Nanobody edits against Aquitalea PagP

An aspartate sits in a loop of lipid IV(A) palmitoyltransferase PagP from Aquitalea, flanked by other acidic residues and close to an arginine. It marks the site where a 124-residue nanobody is modelled against this target. All structures and binding effects described here come from computation, and none has been measured.

Target sequence: MSAYTRFTTTLVLGSALSCLLSSPARADSWLETASNEVQHVWNDGTLDAYLPLNTYHMRWAYTKEKIAEFNENPWGFGLGRSLRDDNDNWHALYAMAFLDSHKKVEPIAGYAYTHPFVRLGEWRAEIGYTAFITSRTDTLHSFPFPGVLPLVGISYGNLTINSTYIPGGKGNGNVLFTFAHYHF

Starting nanobody: QVQLQQSGGGLVQAGGSLRLSCAASGRTFGIPRVGWFRQAPGKEREFVGGIYKSGSYTTYADSVRGRFTISRDDAKATVYLQMNSLKPEDTAVYYCATRDGSDTNLRSPGPDIWGQGTQVTVSS

The two are predicted to dock like this:
């Protein structure tokens, strides 16, 4: 989890950033679009509260001894602002702090976007992504680094449970992080 | 609770302009989204456009984009629908609407607080 989780997260971030920077003519347009989106969510959204629920280390990727050493209770909380657009897509800005797999505090702040691919009454099944900056005590001497991860979730009214999967290889990554949020 | 009081409307010739007003009471500011809807005779009610609480972000149905403009005056707690280049097919009862609470999606499941409606008739 420790060094390999850092390495896996860094590779995902590096690849995404490299693709964006390799298209300079579109970079100015994307920066303006991103700035407009951040301002839209901040100015037009309303408050959310976040509660980390679980960090699940895939049992096929780790020995029982390794699993016993990990913290799977990510105590913490977060706050943010979010809105729904005309297609019921969720747009959010958030900041959260929680205990990582080694009981060290991991602050994170970012943007999230999810699309409801199933809607039934107040229920939604959603899929999307989060783009964020985080800091870990075991990574770059706590220097902040960016990341992008997929999101899935189930919502009922203003309550949502999201999960994200952090991919990896044998002995690293392959972690499912689950959190809840409520929209005020 | 929020109440929406509409004004404006009437009869206008094709190509003309008309401005509808939607005044909120009971909750003067902070309504996250206000939308405009219309219902022509024999047709289902359709979304016309909406405005978020900052006033800087508006969305419009394709049929009215470029002709209709939504704005808000926070001092008067009022949202406006400016309709230009009106066509006979714009004839409908127009409603402003919102949802109670913080949900900003007004298209599904739709608003739960409605204005009383304003008739707009565009003659050829």
């Amino acid at each position: 989890m420790s060094a390999y989780t850092r390495f896996t997260t860094t590779l995902v971030l590096g690849s995404a950033l490299s693709c964006l920077l390799s298209s300079p003519a579109r970079a100015d347009s994307w920066l303006e679009t991103a700035s407009n989106e951040v301002q839209h969510v901040w100015n037009d959204g309303t408050l959310d509260a976040y509660l980390p629920l679980n960090t699940y280390h895939m049992r096929w990727a780790y020995t029982k001894e390794k699993i016993a050493e990990f913290n799977e209770n990510p105590w913490g909380f977060g706050l943010g602002r979010s809105l729904r657009d005309d297609n019921d897509n969720w747009h959010a800005l958030y900041a959260m702090a929680f205990l990582d797999s080694h009981k060290k505090v991991e602050p994170i702040a970012g943007y999230a976007y999810t699309h409801p691919f199933v809607r039934l009454g107040e229920w939604r099944a959603e899929i999307g992504y989060t783009a964020f900056i985080t800091s870990r005590t075991d990574t770059l001497h706590s220097f902040p680094f960016p990341g992008v991860l997929p999101l899935v979730g189930i919502s009922y009214g203003n309550l949502t449970i999201n999960s994200t999967y952090i991919p990896g290889g044998k002995g690293n990554g392959n972690v499912l992080f689950t959190f809840a949020h409520y929209h005020f | 609770q929020v109440q929406l009081q509409q004004s404006g409307g009437g009869l206008v010739q094709a190509g003309g302009s008309l401005r509808l007003s939607c005044a909120a009471s009971g909750r003067t500011f902070g309504i996250p989204r206000v939308g405009w809807f219309r219902q022509a005779p024999g047709k289902e009610r359709e979304f016309v456009g909406g405005i978020y609480k900052s006033g800087s972000y508006t969305t419009y149905a394709d049929s009215v984009r470029g002709r209709f403009t939504i704005s808000r005056d926070d001092a008067k707690a009022t949202v406006y629908l400016q309709m230009n280049s009106l066509k006979p097919e714009d004839t409908a009862v127009y409603y402003c609407a919102t949802r109670d609470g913080s949900d900003t999606n007004l298209r599904s499941p739709g608003p739960d607080i409605w204005g009383q409606g304003t008739q707009v008739t565009v003659s050829s």

Numbering runs sequentially along each chain and follows no antibody scheme. The aspartate is the target's D86, with L83, R84, D85 and D88 on neighbouring strands. The target also presents H40 and D44 on a helix, T46 on a strand and F184 at its C terminus. At the start, the binder's CDR1 reaches D86 through R33, CDR2 lies mainly against the helix, and CDR3 stretches from T46 and F184 to D88.

Each trial edits the incumbent, the best design so far, and is compared with it. Edited residues always belong to the binder, and the partners named for them belong to the target.

Trial 1 is Y57N+R107K. In CDR2, Y57 rests against the target's H40, and in CDR3, R107 lies against D86. The pair brings a predicted gain and becomes the incumbent. N57 still rests on H40 and adds hydrogen bonds to H40 and D44, while K107 stays on D86. A small amide that can donate and accept hydrogen bonds probably suits this polar helix face, although the two edits are not tested apart.

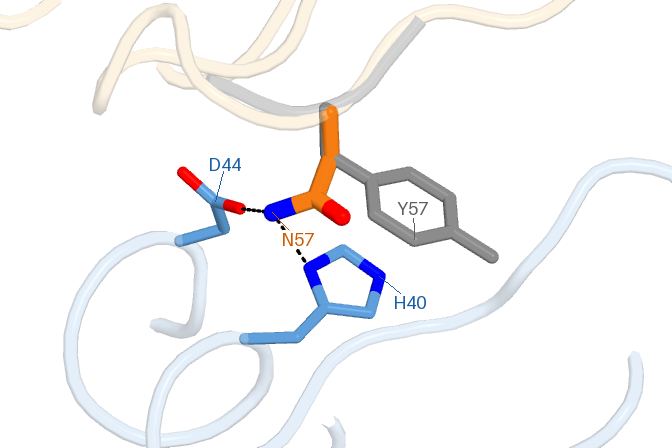
Y57N beside the target's H40 and D44, with the old side chain gray, the new one orange and target residues blue. In every panel, a dashed line is a polar contact in that particular model; only those that persist from model to model count as bonds in the text.

Trial 2 makes Y52F+T104P. Y52 in CDR2 packs against H40 and D44, and T104 in CDR3 hydrogen-bonds to the backbone of R84. Predicted binding is greatly reduced. F52 keeps the same packing partners, but P104 lies against L83 without the hydrogen bond, and the binder's K53 loses its bond to the backbone of the target's G45. Proline has no hydrogen-bond donor and restricts the loop, which may explain the result, though the missing tyrosine hydroxyl could also matter.

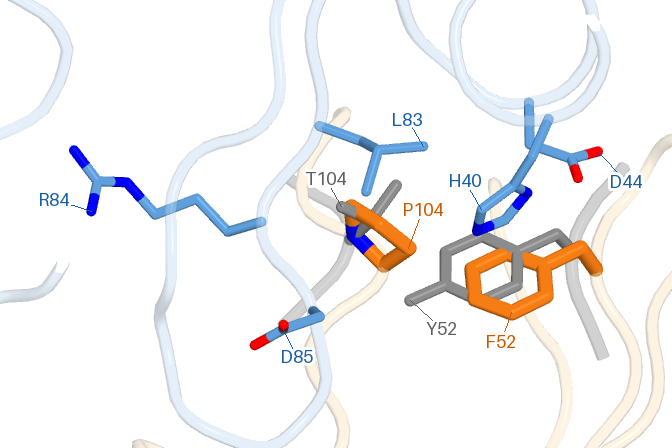
Y52F+T104P with the target's H40, D44, L83, R84 and D85.

Trial 3 combines N57E+N105T+S108R. N57 bonds to H40 and D44. In CDR3, N105 touches D86 and hydrogen-bonds to D88, while S108 hydrogen-bonds to R119. The result is a large predicted loss. E57 keeps only its packing on H40, T105 holds D88 but leaves D86, and R108 presses against R119. Charge repulsion is a plausible cause, since the edits put an acid near the target's D44 and one arginine beside another.

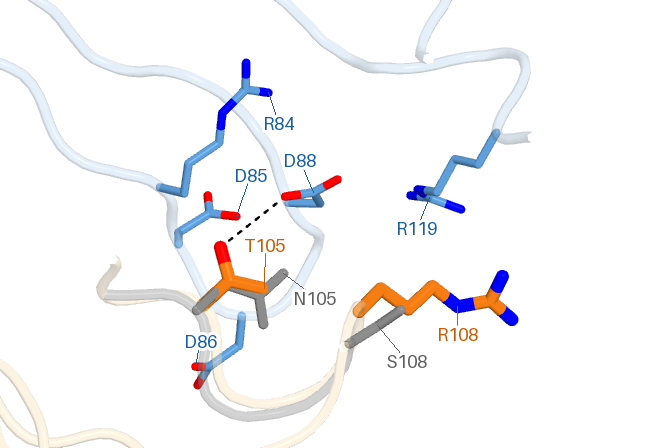
N105T+S108R with the target's R84, D85, D86, D88 and R119.

Trial 4 brings R33Q+S54T+S102K. R33 forms a salt bridge with D86. S54 in CDR2 touches N43 and bonds to D44 through both backbone and side chain. S102 in CDR3 sits against T46 and bonds to the backbone of F184. The combination is predicted to be severely damaging. The model cannot place this variant reliably, so its contacts are unknown. Glutamine removes the charge that pairs with D86, and either larger side chain may crowd a space that serine fits.

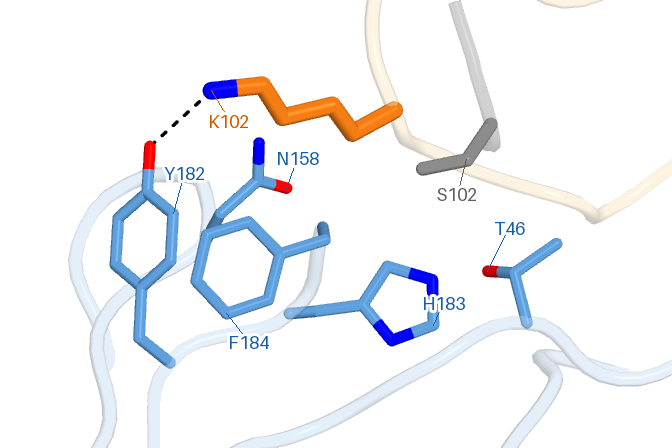
S102K near the target's T46, N158, Y182, H183 and F184.

Trial 5, Y52R+S102R, replaces the ring lying on H40 and D44 and the serine that meets T46 and F184. By the model, this variant is far less likely to bind, and no dependable pose emerges. Arginine might seem a natural partner for D44, but these positions may depend more on shape, with a flat ring at 52 and a very small side chain at 102.

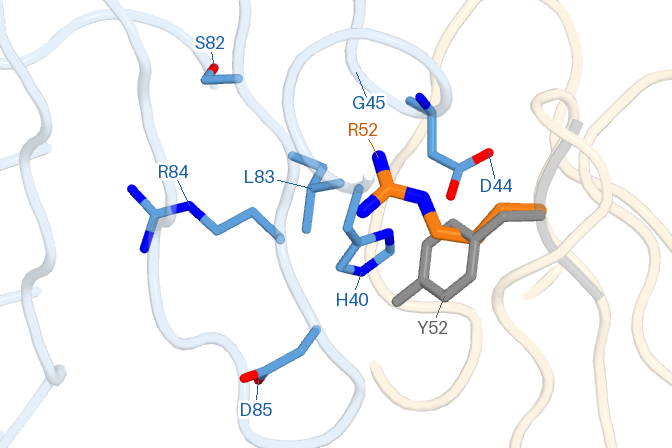
Y52R laid onto the incumbent's pose, near the target's H40, D44, L83 and R84.

In trial 6, R33F+T59V changes two residues facing D86: R33 makes the salt bridge, and T59 in CDR2 only grazes the aspartate. The edits are predicted to be strongly deleterious. F33 finds no lasting partner, while V59 packs on D86. The likely cost is that the carboxylate loses a positive partner and gains a nonpolar neighbour that cannot hydrogen-bond to it.

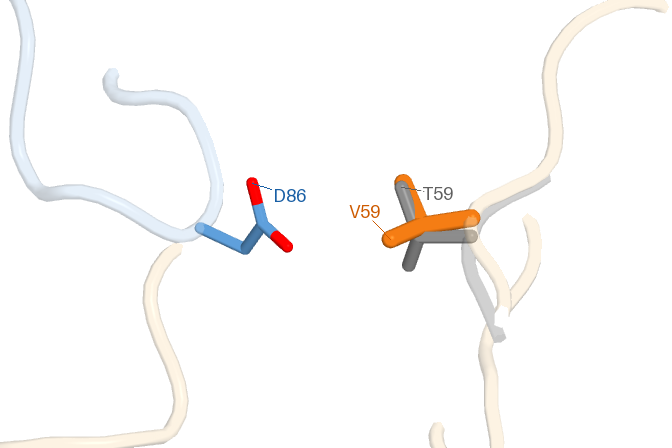
T59V beside the target's D86.

Trial 7 applies T104F+L106Q, both in CDR3. T104 bonds to the backbone of R84, and L106 makes slight contact with D86. Predicted binding falls sharply, and the placement of the nanobody becomes uncertain. A phenyl ring cannot replace threonine's hydroxyl and may be too bulky so near the target's strand. The part played by Q106 is unresolved.

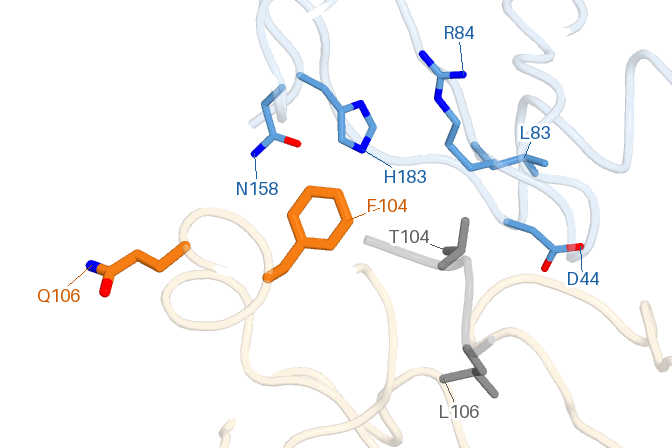
T104F+L106Q laid onto the incumbent's pose, near the target's D44, L83, R84, N158 and H183.

Trial 8 is K53R+N105F+L106T. K53 in CDR2 rests on D44 and bonds to the backbone of G45, close to the similarly charged R81. N105 contacts D86 and bonds to D88, and L106 brushes D86. A large predicted loss follows, and the pose shifts. R53 retains only its proximity to R81, F105 has no stable contact, and T106 packs on D86 and bonds to its backbone. The binder's S102 leaves T46 and F184, and its T104 now packs on R84 without the backbone bond. The new contacts apparently cannot make up for this wider loosening.

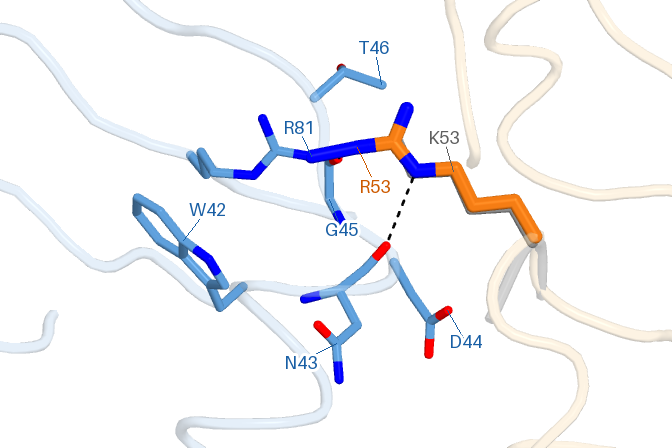
K53R with the target's W42, N43, D44, G45, T46 and R81.

Trial 9 introduces P32Y+S56K+D103E, one edit in each CDR. P32 and S56 have no consistent contact with the target, and D103 just reaches R84. The set is predicted to be beneficial, and all three edits pass into the incumbent. Y32 now packs on T46, K56 remains free, and E103 comes near the like charge of D88. The binder's N105 gains a bond to the backbone of D85, while its K53 loses the one to G45. Added surface from the tyrosine and a better seated CDR3 may outweigh these costs, but no single edit can be credited.

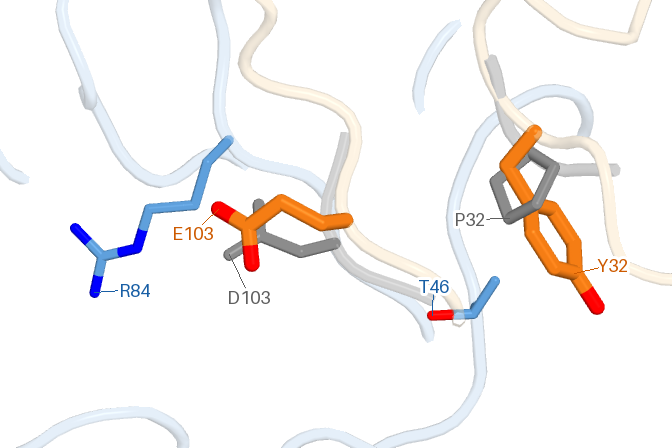
P32Y+D103E with the target's T46 and R84.

Trial 10 makes Y32F+S54R+L106T. Y32 lies on T46, S54 bonds to D44, and the backbone of L106 now bonds to D86. The model rates the variant much less likely to bind and gives it no reliable position. As with threonine earlier, a larger residue at 54 may disturb the close approach to D44, even when its charge is complementary. The other two edits could contribute as well.

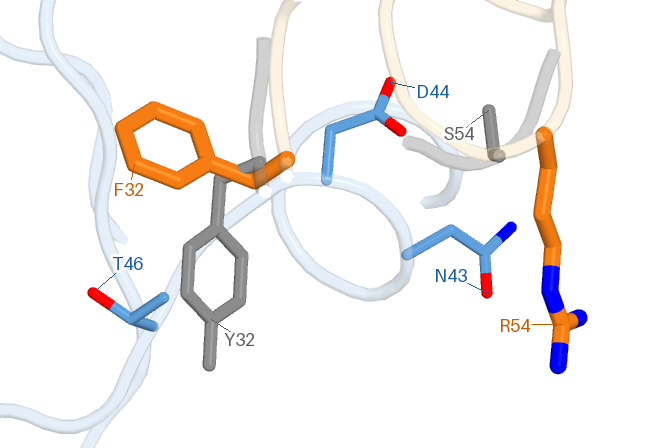
S54R+Y32F laid onto the incumbent's pose, near the target's N43, D44 and T46.

Trial 11 pairs G101T+D112L, at CDR3 positions that make no sustained contact with the target. Predicted binding is improved, and the incumbent takes both edits. Neither new residue contacts the target steadily, so direct interactions do not explain the gain. Elsewhere in the binder, framework residue F47 comes to rest on D86, and E103 and N105 pack on R84, while L106 loses its bond to D86 and S108 its bond to R119. The edits may act indirectly by reshaping the loop.

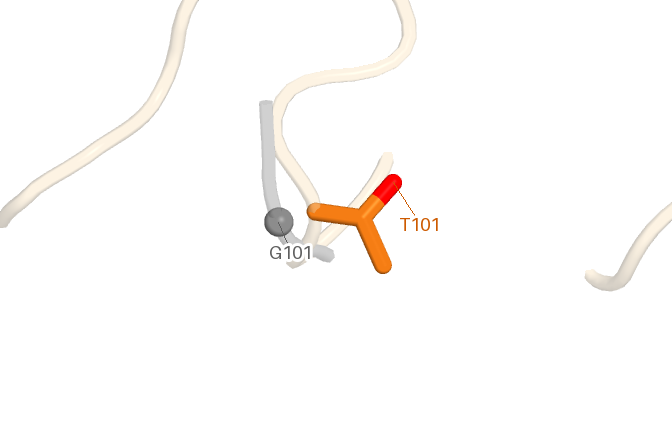
G101T, with no target residue close enough to be drawn.

Trial 12 is R33E+N57G, replacing the salt-bridge partner of D86 and the amide that bonds to H40 and D44. This is predicted to be highly damaging, and the model settles on no trustworthy pose. Glutamate would be expected to repel D86, and glycine has no side chain to offer the helix, so two separate anchors are probably weakened together.

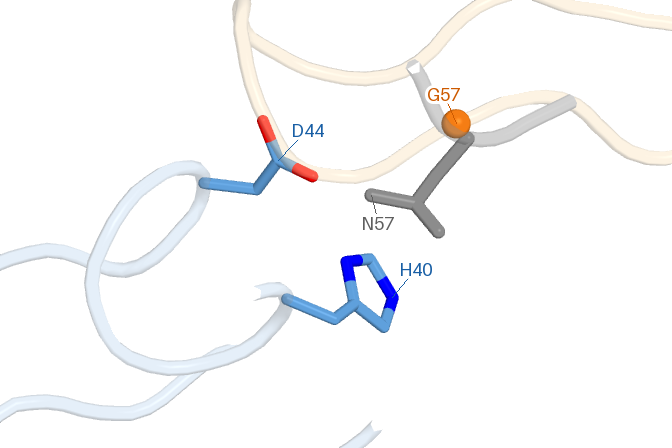
N57G laid onto the incumbent's pose, beside the target's H40 and D44.

Trial 13 combines Y52N+K53E+S102T. Y52 now packs on L83 as well as H40 and D44, K53 sits near R81, and S102 meets T46 and F184. The predicted loss is large, with no well-defined complex to inspect. E53 should relieve repulsion from R81, but it also brings an acid near D44. Any benefit may be swamped by losing the ring at 52 or adding a methyl group at 102.

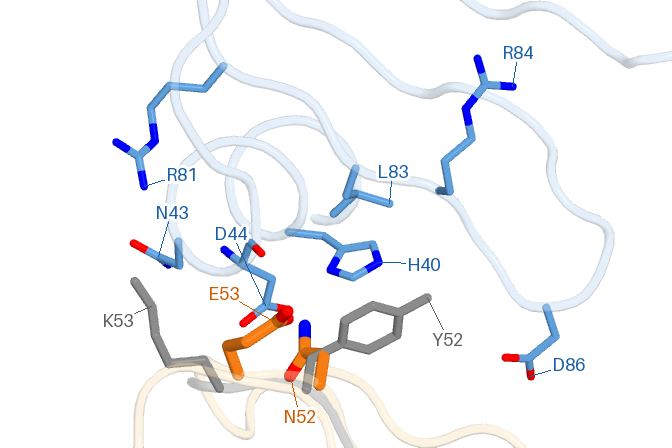
Y52N+K53E laid onto the incumbent's pose, near the target's H40, D44, R81, L83 and R84.

Trial 14 applies R33L+T104D. R33 pairs with D86, and T104 bonds to the backbone of R84. Predicted binding is much reduced, and the pose is again uncertain. Leucine cannot form the salt bridge, while aspartate adds negative charge near an already acidic stretch of the target. Either could account for the decline.

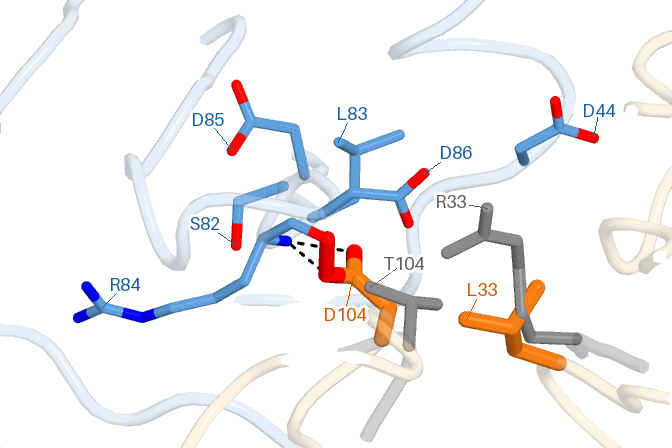
T104D+R33L with the target's D44, L83, R84, D85 and D86.

Trial 15 makes K53R+T104S+K107G. K53 neighbours R81, T104 bonds to the backbone of R84, and K107 lies on D86. The set is predicted to be strongly deleterious and yields no credible placement. Serine keeps a hydroxyl, so if position 104 is responsible, threonine's branched shape probably matters too. Glycine also removes a positive side chain from beside D86, and R53 may fit poorly near R81.

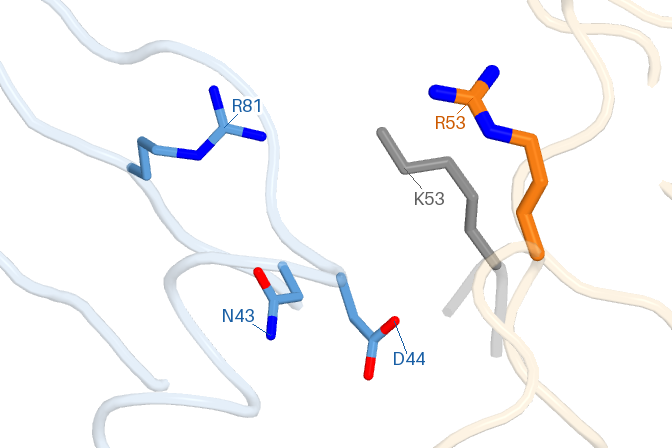
K53R laid onto the incumbent's pose, near the target's N43, D44 and R81.

The best design overall is the incumbent from trial 11, carrying P32Y+S56K+Y57N+G101T+D103E+R107K+D112L. By the model, it is far more likely to bind than the starting nanobody, and its interface is predicted with confidence.

Final nanobody: QVQLQQSGGGLVQAGGSLRLSCAASGRTFGIYRVGWFRQAPGKEREFVGGIYKSGKNTTYADSVRGRFTISRDDAKATVYLQMNSLKPEDTAVYYCATRDTSETNLKSPGPLIWGQGTQVTVSS

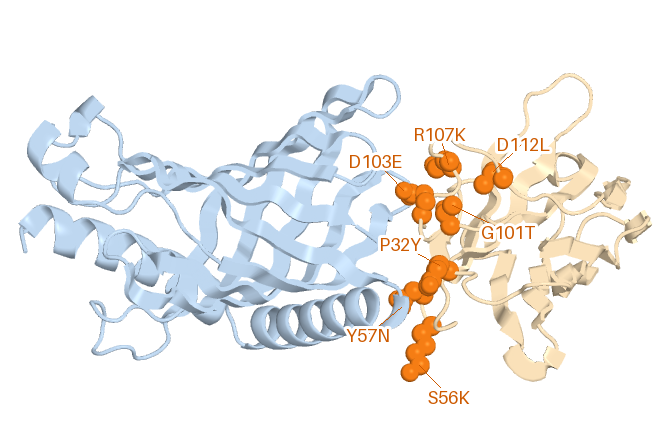
The whole final complex, with the target pale blue, the binder pale orange and side chains that differ from the start as orange spheres.

The predictions favor a binder that holds both the target's acidic loop and its helix, though every trial changes several residues, so each preference is an inference. Around the target's D86, they favor arginine at binder position 33, a positive side chain at 107 and a hydroxyl at 59, with F47 packing alongside. The target's stretch from R84 to D88 appears to want threonine at 104 and asparagine at 105, compact polar residues that can reach its backbone. Against H40 and D44, the preferred set is tyrosine at 52, serine at 54 and asparagine at 57. The target's T46 and F184 appear best served by serine at 102, with tyrosine at 32 adding packing on T46.

The predictions argue against removing the charge at 33, enlarging either serine, replacing Y52 or T104 even conservatively, and placing an acid at 57 or an arginine at 108 beside a like charge on the target. They favor exploring positions that initially make little or no contact, such as 32, 56, 101, 103 and 112, while keeping the close polar contacts in place.